# An antibody Fv against a DUF6455 family protein

A methionine forms the tip of this target's N-terminal loop, which leads into the helices that make up the rest of the binding site. The target is a DUF6455 family protein from Paracoccaceae, or possibly one domain of it.

Target: MIGLTRLDRHATLVGRMAETTGIDMADALVTGRLSGPSLRGAVLRCCGCDKAEACQGWLDAQERGRQERQAGAAPATAPDYCRNRDLMARLRP

Starting Fv: VH: QVQLQHSGGGLEQPGGSLRISCAASGFLVILSPMSWVRQAPGKGLQWVSTINALGVGTHYADSVRGRFTVSRDTSKNMVYLQMNSLRVEDTALYYCVKHSEDGDFWGQGTLVTVSS VL: DIQMTQSPATLSVSPGETVTLSCRASQSVSSQVAWYRHKAGQAPMILVSGANSRASGAPARFSGSGYGTEFTLTITSLQSEDFAVYYCLQGENYPWTFGQGTKVEVK

Predicted starting complex, target first:
């Protein structure tokens, strides 16, 4: 990734974490289960995380495994170090 | 799968206006920095505009500043480029681009032609 | 503005050859360089980002190197789809700027 801010990087990590943990953020935003300020807060919490490399590695591994064997299986749970783990759990359907 | 679907291209006269659009699926546009890049006939690639995640910043090439506006519609998961005061030199194939940490994804482009 | 200058302008080579393309920045752009392959009639494809990181989905025959002002893209064992125009892009400073392109054509 070139030419992008720290906020940009962490916004993309929040989006990937939601997808990997089975969250439909688009639906959450439309139905009001997630507000714009709460989404911004999630990104800012992620910006404060010191585990970005571990998070990226974990997401990469989940995406590889998901393509292979997780069709129909329950979505992964966010790692314990993720500062948005409670948000992801709350937004699960 | 990430997909970017272009629409809104066409023919305009100099001084006219046109809005081109990029519909995204497989990711949220509000969480992704997005760019417009264009290629005029017989020319190379030219960066036009970038909108940062969460709308915290917009950036423009000098040749379009004040005339073009990049924006997004989160509910429709769309990115737009509003092009005003069009000039013949704005004639190009316009691509929307999704940026990510391990690469970019490009739409197939939409053609904008500005001629008398 | 940062000017990106690519060389050579055109390269005539045979399939299976190994080639090196160059990109020079008018001032330091650290590692904020990406490389693209652009085949006629298709959208550009990113090959390398961050100067030396092969992009997801890019073939293993592509590799990038450089820091500061001098950057290279190496393509080992050229394939038929590699006859195309290649661009470097800097994203260190706005406006982001592309090089003028290198056309790689069959000998």
């Amino acid at each position: 990734m070139i030419g992008l801010t720290r906020l940009d990087r962490h916004a993309t990590l929040v989006g990937r974490m939601a997808e990997t943990t089975g969250i439909d953020m688009a639906d959450a935003l439309v139905t009001g289960r997630l507000s714009g300020p709460s989404l911004r807060g999630a990104v800012l919490r992620c910006c404060g995380c010191d585990k970005a490399e571990a998070c990226q590695g974990w997401l990469d591994a989940q995406e590889r495994g998901r393509q292979e064997r997780q069709a129909g299986a329950a979505p992964a749970t966010a790692p314990d170090y993720c500062r948005n783990r409670d948000l992801m759990a709350r937004l699960r359907p | 799968q990430v997909q970017l679907q272009h629409s809104g291209g066409g023919l305009e006269q100099p001084g006219g206006s046109l809005r081109i659009s990029c519909a995204a699926s497989g990711f949220l546009v509000i969480l992704s920095p997005m760019s417009w890049v264009r290629q005029a006939p017989g020319k190379g690639l030219q960066w036009v505009s970038t909108i940062n995640a969460l709308g915290v910043g917009t950036h423009y090439a000098d040749s379009v500043r004040g005339r073009f506006t990049v924006s997004r519609d989160t509910s429709k998961n769309m990115v737009y480029l509003q092009m005003n005061s069009l000039r013949v030199e704005d004639t190009a194939l316009y691509y929307c681009v999704k940026h990510s940490e391990d690469g970019d994804f490009w739409g197939q482009g939409t053609l904008v032609t500005v001629s008398s | 503005d940062i000017q990106m200058t690519q060389s050579p302008a055109t390269l005539s080579v045979s399939p299976g050859e190994t080639v090196t393309l160059s990109c020079r920045a008018s001032q330091s752009v650290s590692s904020q360089v990406a490389w693209y392959r652009h085949k006629a009639g298709q959208a550009p494809m990113i090959l390398v980002s961050g100067a030396n990181s092969r992009a997801s989905g890019a073939p293993a025959r592509f590799s990038g190197s450089g820091y500061g002002t001098e950057f290279t893209l190496t393509i080992t064992s050229l394939q038929s789809e590699d006859f195309a125009v290649y661009y470097c892009l800097q994203g260190e400073n706005y406006p982001w700027t592309f090089g003028q392109g290198t056309k790689v054509e069959v000998k």

Every structure and binding effect here is computed, not measured. Numbering is sequential along each chain; antibody residues carry VH or VL, and all others belong to the target. The parent is the best design so far.

## CDR-H1 and CDR-H2

What do VH S32Y, P33M and N52R do together? Prediction: the variant comes out ahead and becomes the parent. VH Tyr32 packs against Thr12, which serine only grazed, and VH Met33 adds Gly3 to proline's contacts with Leu4 and Asp8. VH Arg52 turns a hydrogen bond with Asp8 into a salt bridge and also bonds to Thr5. Fuller packing and charge pairing may both help.

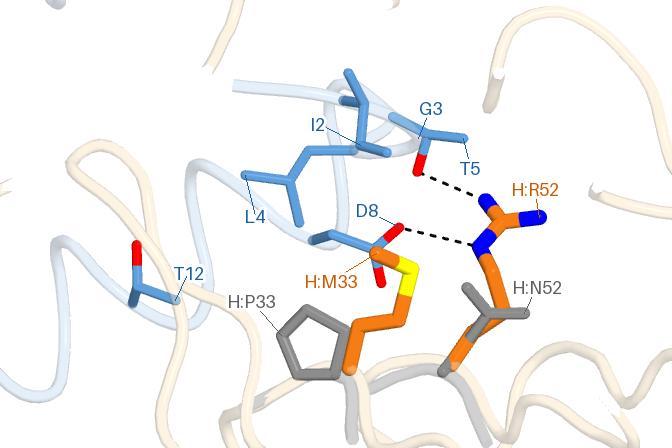
VH P33M and N52R near Gly3, Leu4, Thr5 and Asp8, with old side chains gray, new ones orange and target residues blue. These views use one predicted model apiece and draw its polar contacts as dashes; only those that persist from model to model count as bonds in the text.

How does VH L54R fare? Prediction: it is far inferior by the score, and the parent stands. Leucine lies against Leu7, Leu39, Arg40 and Val43; with arginine, the complex cannot be placed reliably. A positive charge probably suits neither this greasy patch nor Arg40.

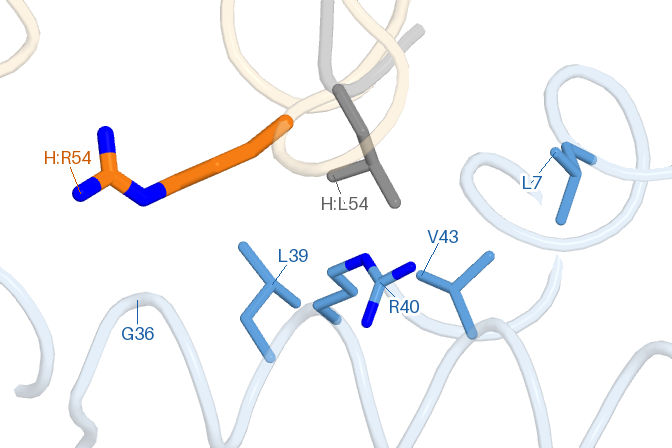
VH L54R with Leu7, Leu39, Arg40 and Val43.

## CDR-H3 and the surrounding loops

What follows from VH D102N? Prediction: it binds more tightly and is carried forward. Aspartate had no stable partner, whereas asparagine hydrogen-bonds to Asp60 and Glu63, plausibly because a repelling charge has become a donor. VH Tyr32 also gains contacts with Gly15, the Arg16 backbone and Glu19, although packing on Asp8 and Arg40 thins.

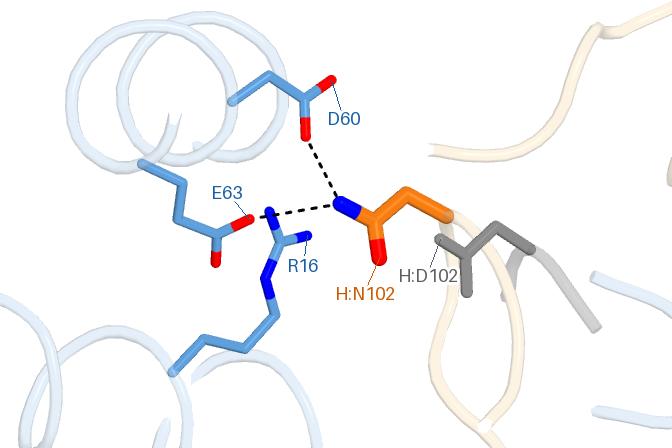
VH D102N with Arg16, Asp60 and Glu63.

Suppose we combine VH L31S, Y32L and V56R? Prediction: the variant falls far behind and is dropped. No dependable pose emerges. In the parent, VH Leu31 covers Ala11, Val14 and Leu39, VH Tyr32 bonds to Glu19, and VH Val56 rests on Leu7. Disturbing any of these could be responsible.

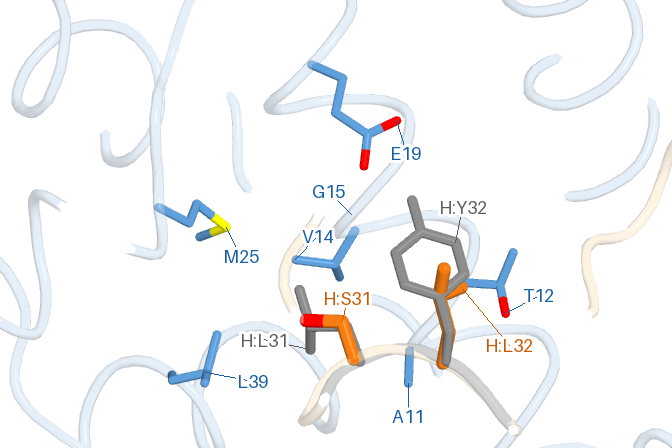
VH L31S and Y32L laid onto the parent's pose, near Ala11, Thr12, Val14, Glu19 and Leu39.

What about VH L31P and Y32R with VL S49R? Prediction: binding is much weaker, so the parent stays. VH Pro31 keeps the backbone bond to Thr12 but loses Val14 and Leu39. VH Arg32 pairs with Glu19 while giving up Gly15 and Arg16, and VL Arg49 only brushes Met1, which serine hydrogen-bonded. The salt bridge apparently cannot repay these losses.

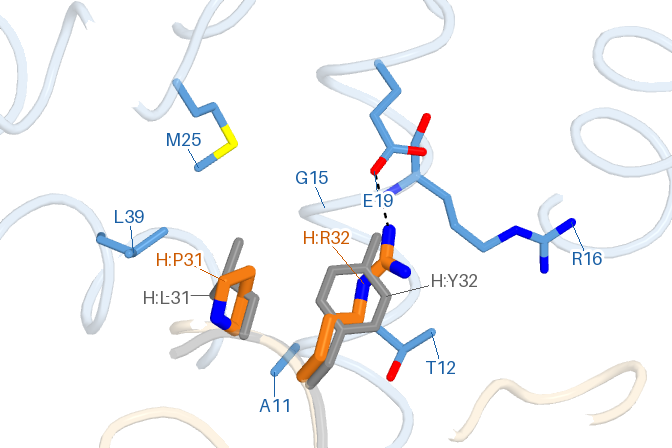
VH L31P and Y32R with Ala11, Thr12, Gly15 and Glu19.

Where do VH M33S and R52E with VL S49E lead? Prediction: the variant is far inferior by the score and is discarded. VH Ser33 trades packing on Gly3 and Leu4 for a bond to Asp8. VH Glu52 loses both Thr5 and Asp8, probably repelled by the latter, and VL Glu49 touches Met1 without the hydrogen bond.

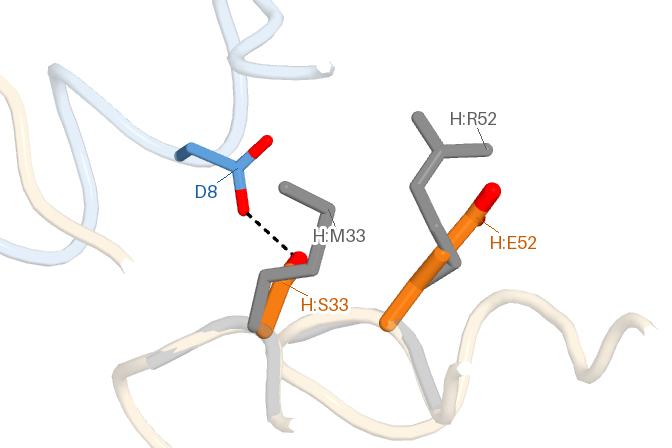
VH M33S and R52E near Asp8, with the parent laid onto the new pose.

What happens with VH S100N and E101M? Prediction: the pair binds more tightly and gives the new parent. VH Asn100, like serine, only skims the target. VH Met101 gives up salt bridges to Arg9 and Arg16 and a backbone bond to Met1, but packs against Met1, Arg9, Thr12, Leu13 and Gln56. Nonpolar packing may be worth more here than charge pairing, though the replacements come together. VH Asn102 loses its bond to Glu63.

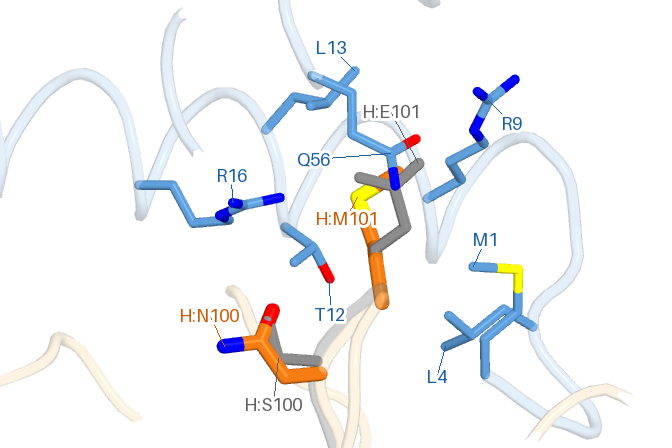
VH E101M and S100N with Met1, Arg9, Thr12, Leu13, Arg16 and Gln56.

How do VH L28N and N102K perform? Prediction: they come out far behind, and neither is kept. VH Leu28 spans Met25, Ala26, Leu29 and Leu39, but asparagine retains only Met25. VH Lys102 converts the Asp60 hydrogen bond into a salt bridge, which seemingly cannot offset the uncovered hydrophobic patch.

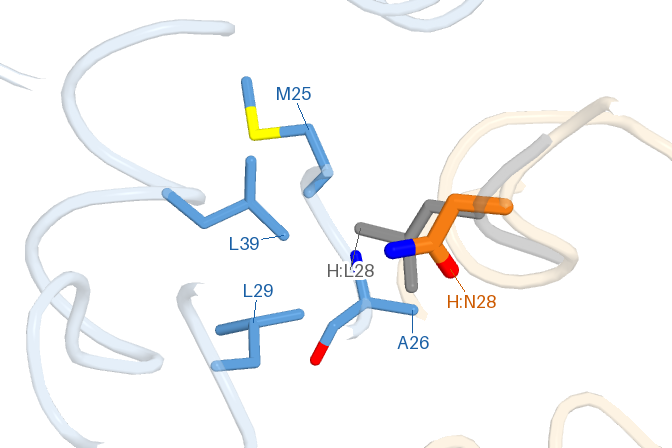
VH L28N with Met25, Ala26, Leu29 and Leu39.

And VH L31F with VL S49N and G91R? Prediction: the variant binds much more weakly and is set aside. VH Phe31 reaches Gly15 and Met25 but leaves Val14, while neighbouring VH Tyr32 loses Gly15 and Arg16. VL Asn49 lets go of Met1, and VL Arg91 finds no partner where glycine grazed Ile2 and Gly3. Crowding by either large side chain is possible.

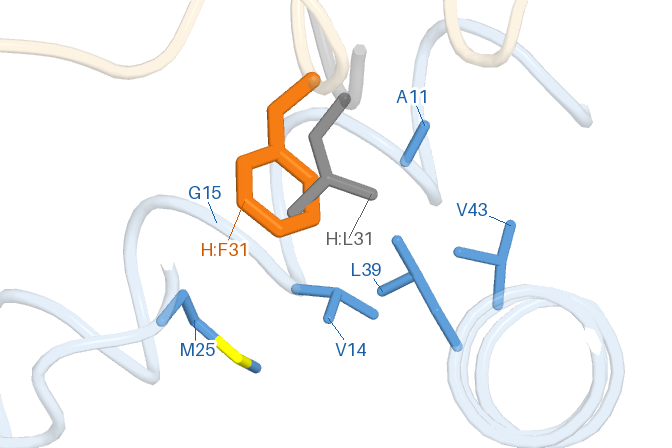
VH L31F with Ala11, Val14, Gly15, Met25 and Leu39.

## VH position 101 and the helix face

What do VH Y32H and M101E bring? Prediction: the pair is far inferior by the score, leaving the parent in place. VH His32 keeps Thr12 but loses Gly15, Arg16 and Glu19. VH Glu101 pairs with Arg16 at the expense of packing on Arg9, Thr12 and Leu13. Both losses may count.

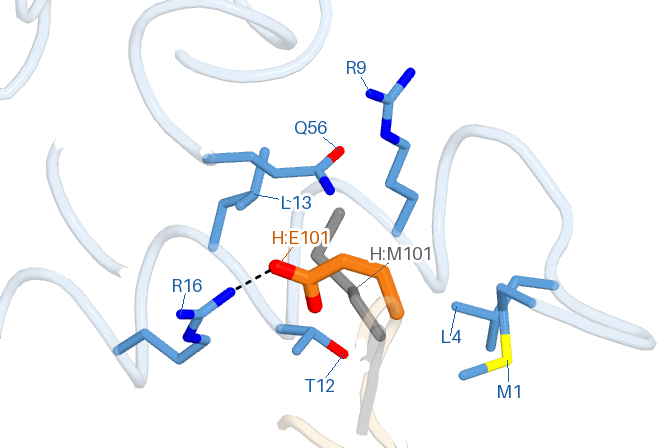
VH M101E with Met1, Arg9, Thr12, Leu13 and Arg16.

What does VH M101R do alone? Prediction: it binds far more weakly, so methionine stays. Arginine forms a salt bridge with Asp60 and a hydrogen bond to Gln56, yet abandons Arg9, Thr12 and Leu13. This isolated replacement suggests that packing on the helix outweighs new polar bonds.

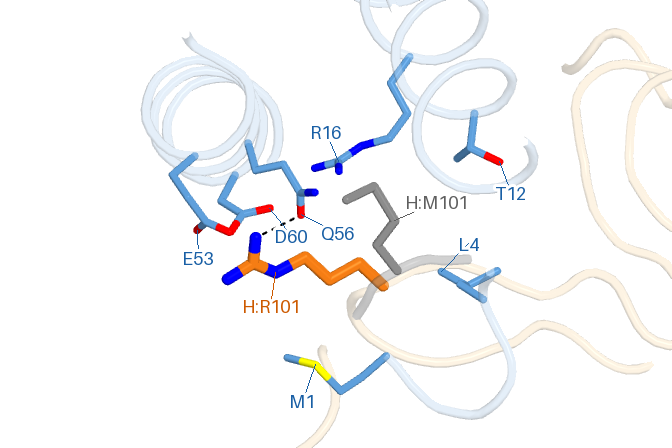
VH M101R with Met1, Thr12, Gln56 and Asp60.

How does VH Y32H fare alongside M101I? Prediction: this variant lands far behind and is not kept. VH Ile101 retains methionine's partners and adds a backbone bond to Met1, while VH His32 again holds only Thr12. Suspicion falls on the missing tyrosine, though isoleucine's branched shape may contribute.

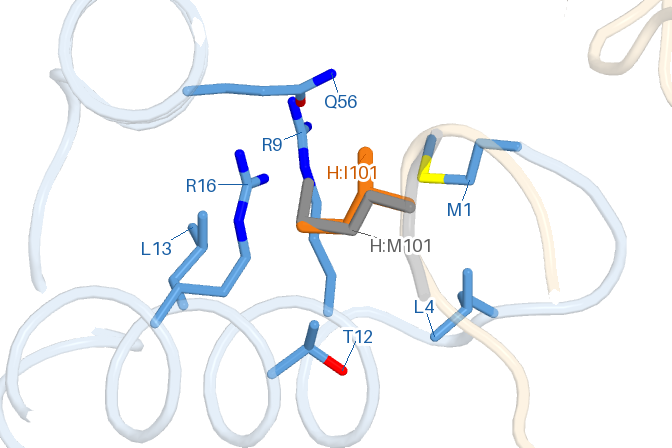
VH M101I with Met1, Arg9, Thr12, Leu13 and Gln56.

What if VH M101E accompanies VL Q32E? Prediction: binding is weaker, and the parent holds. VL Glu32 preserves the bond to the Gly3 backbone and adds packing on Ile2. VH Glu101 pairs with Arg9 and bonds to the Met1 backbone but leaves Thr12 and Leu13, the likelier cost.

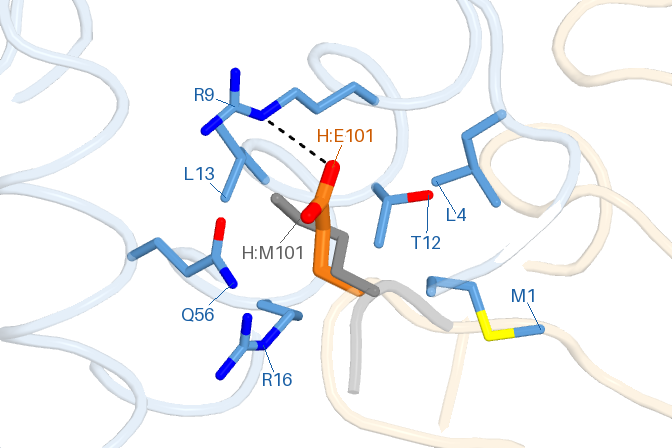
VH M101E with Met1, Arg9, Thr12, Leu13 and Gln56.

## Along the N-terminal loop and adjoining helix

What comes of VH N100L with VL G91M? Prediction: the pair is far inferior by the score and is dropped. Both positions touch the target only lightly, before and after, so their contacts explain little. Added bulk may shift the neighbours: VH Met33 loses Gly3, VH Met101 loses Thr12, and VL Ser49 loses its bond to Met1.

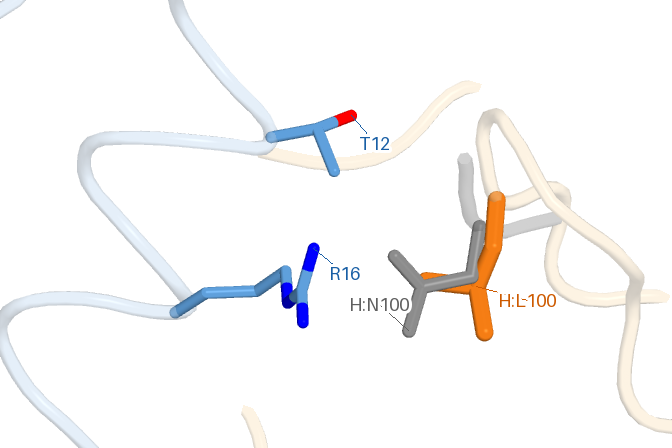
VH N100L with Thr12 and Arg16.

What is the effect of VH L31G alone? Prediction: it comes out far behind, and leucine stays. The model finds no convincing arrangement of the complex. Glycine leaves nothing to cover Ala11, Val14 and Leu39, and its flexibility may loosen the backbone bond to Thr12.

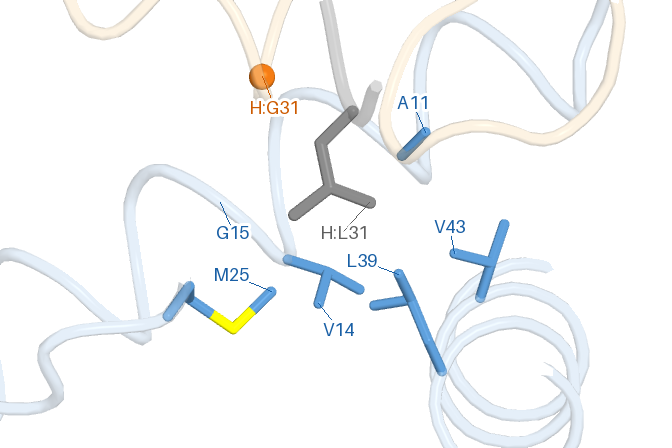
VH L31G with Ala11, Val14 and Leu39.

How about VL S49H, in the framework? Prediction: it binds about as tightly, and the parent is retained. Histidine packs on Met1 and hydrogen-bonds to its backbone just as serine does, which probably explains the tie.

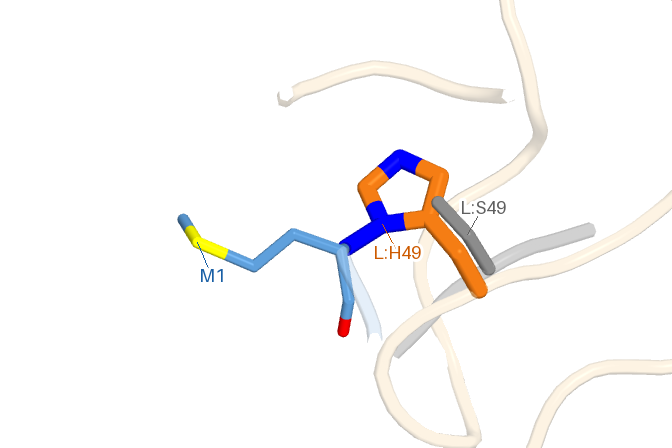
VL S49H with Met1.

What do VH N100D and M101E do together? Prediction: binding is much weaker, and neither is adopted. VH Asp100 remains a glancing contact. VH Glu101 gains an Arg16 salt bridge and a Met1 backbone bond, but sheds packing on Thr12 and Leu13. Adjacent negative charges may add a penalty.

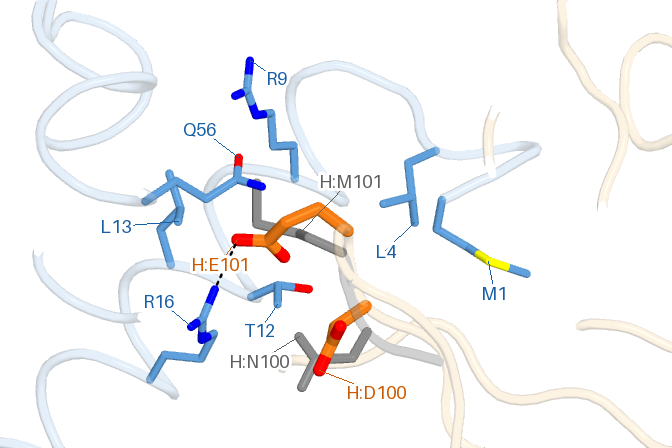
VH M101E and N100D with Met1, Thr12, Leu13 and Arg16.

## The whole interface

The best design comes from round seven and carries VH S32Y, P33M, N52R, S100N, E101M and D102N. It is predicted to bind far more tightly than the start, with a confidently modelled interface.

Final Fv: VH: QVQLQHSGGGLEQPGGSLRISCAASGFLVILYMMSWVRQAPGKGLQWVSTIRALGVGTHYADSVRGRFTVSRDTSKNMVYLQMNSLRVEDTALYYCVKHNMNGDFWGQGTLVTVSS VL: DIQMTQSPATLSVSPGETVTLSCRASQSVSSQVAWYRHKAGQAPMILVSGANSRASGAPARFSGSGYGTEFTLTITSLQSEDFAVYYCLQGENYPWTFGQGTKVEVK

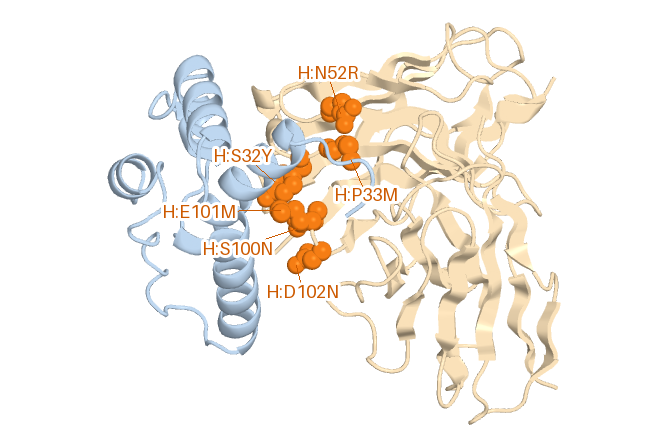
The final complex, target pale blue and binder pale orange, with side chains that differ from the start as orange spheres.

The predictions favor nonpolar packing on the helices: leucine at VH 31 over Ala11, Val14 and Leu39, leucine at VH 54 beside Val43, and methionine at VH 101 against Thr12 and Leu13. They favor a neutral donor over an acid at VH 102, facing Asp60.

On evidence from combined replacements, they also favor leucine at VH 28 near Met25, tyrosine at VH 32 reaching Glu19, methionine at VH 33 over Leu4, and arginine at VH 52 opposite Asp8. At VL 49, serine or histidine can hold the Met1 backbone.

They argue against stripping VH 31 of its side chain, placing charge at VH 54 or 101, and, less certainly, adding bulk at VL 91. Above all, avoid trading hydrophobic packing for a salt bridge.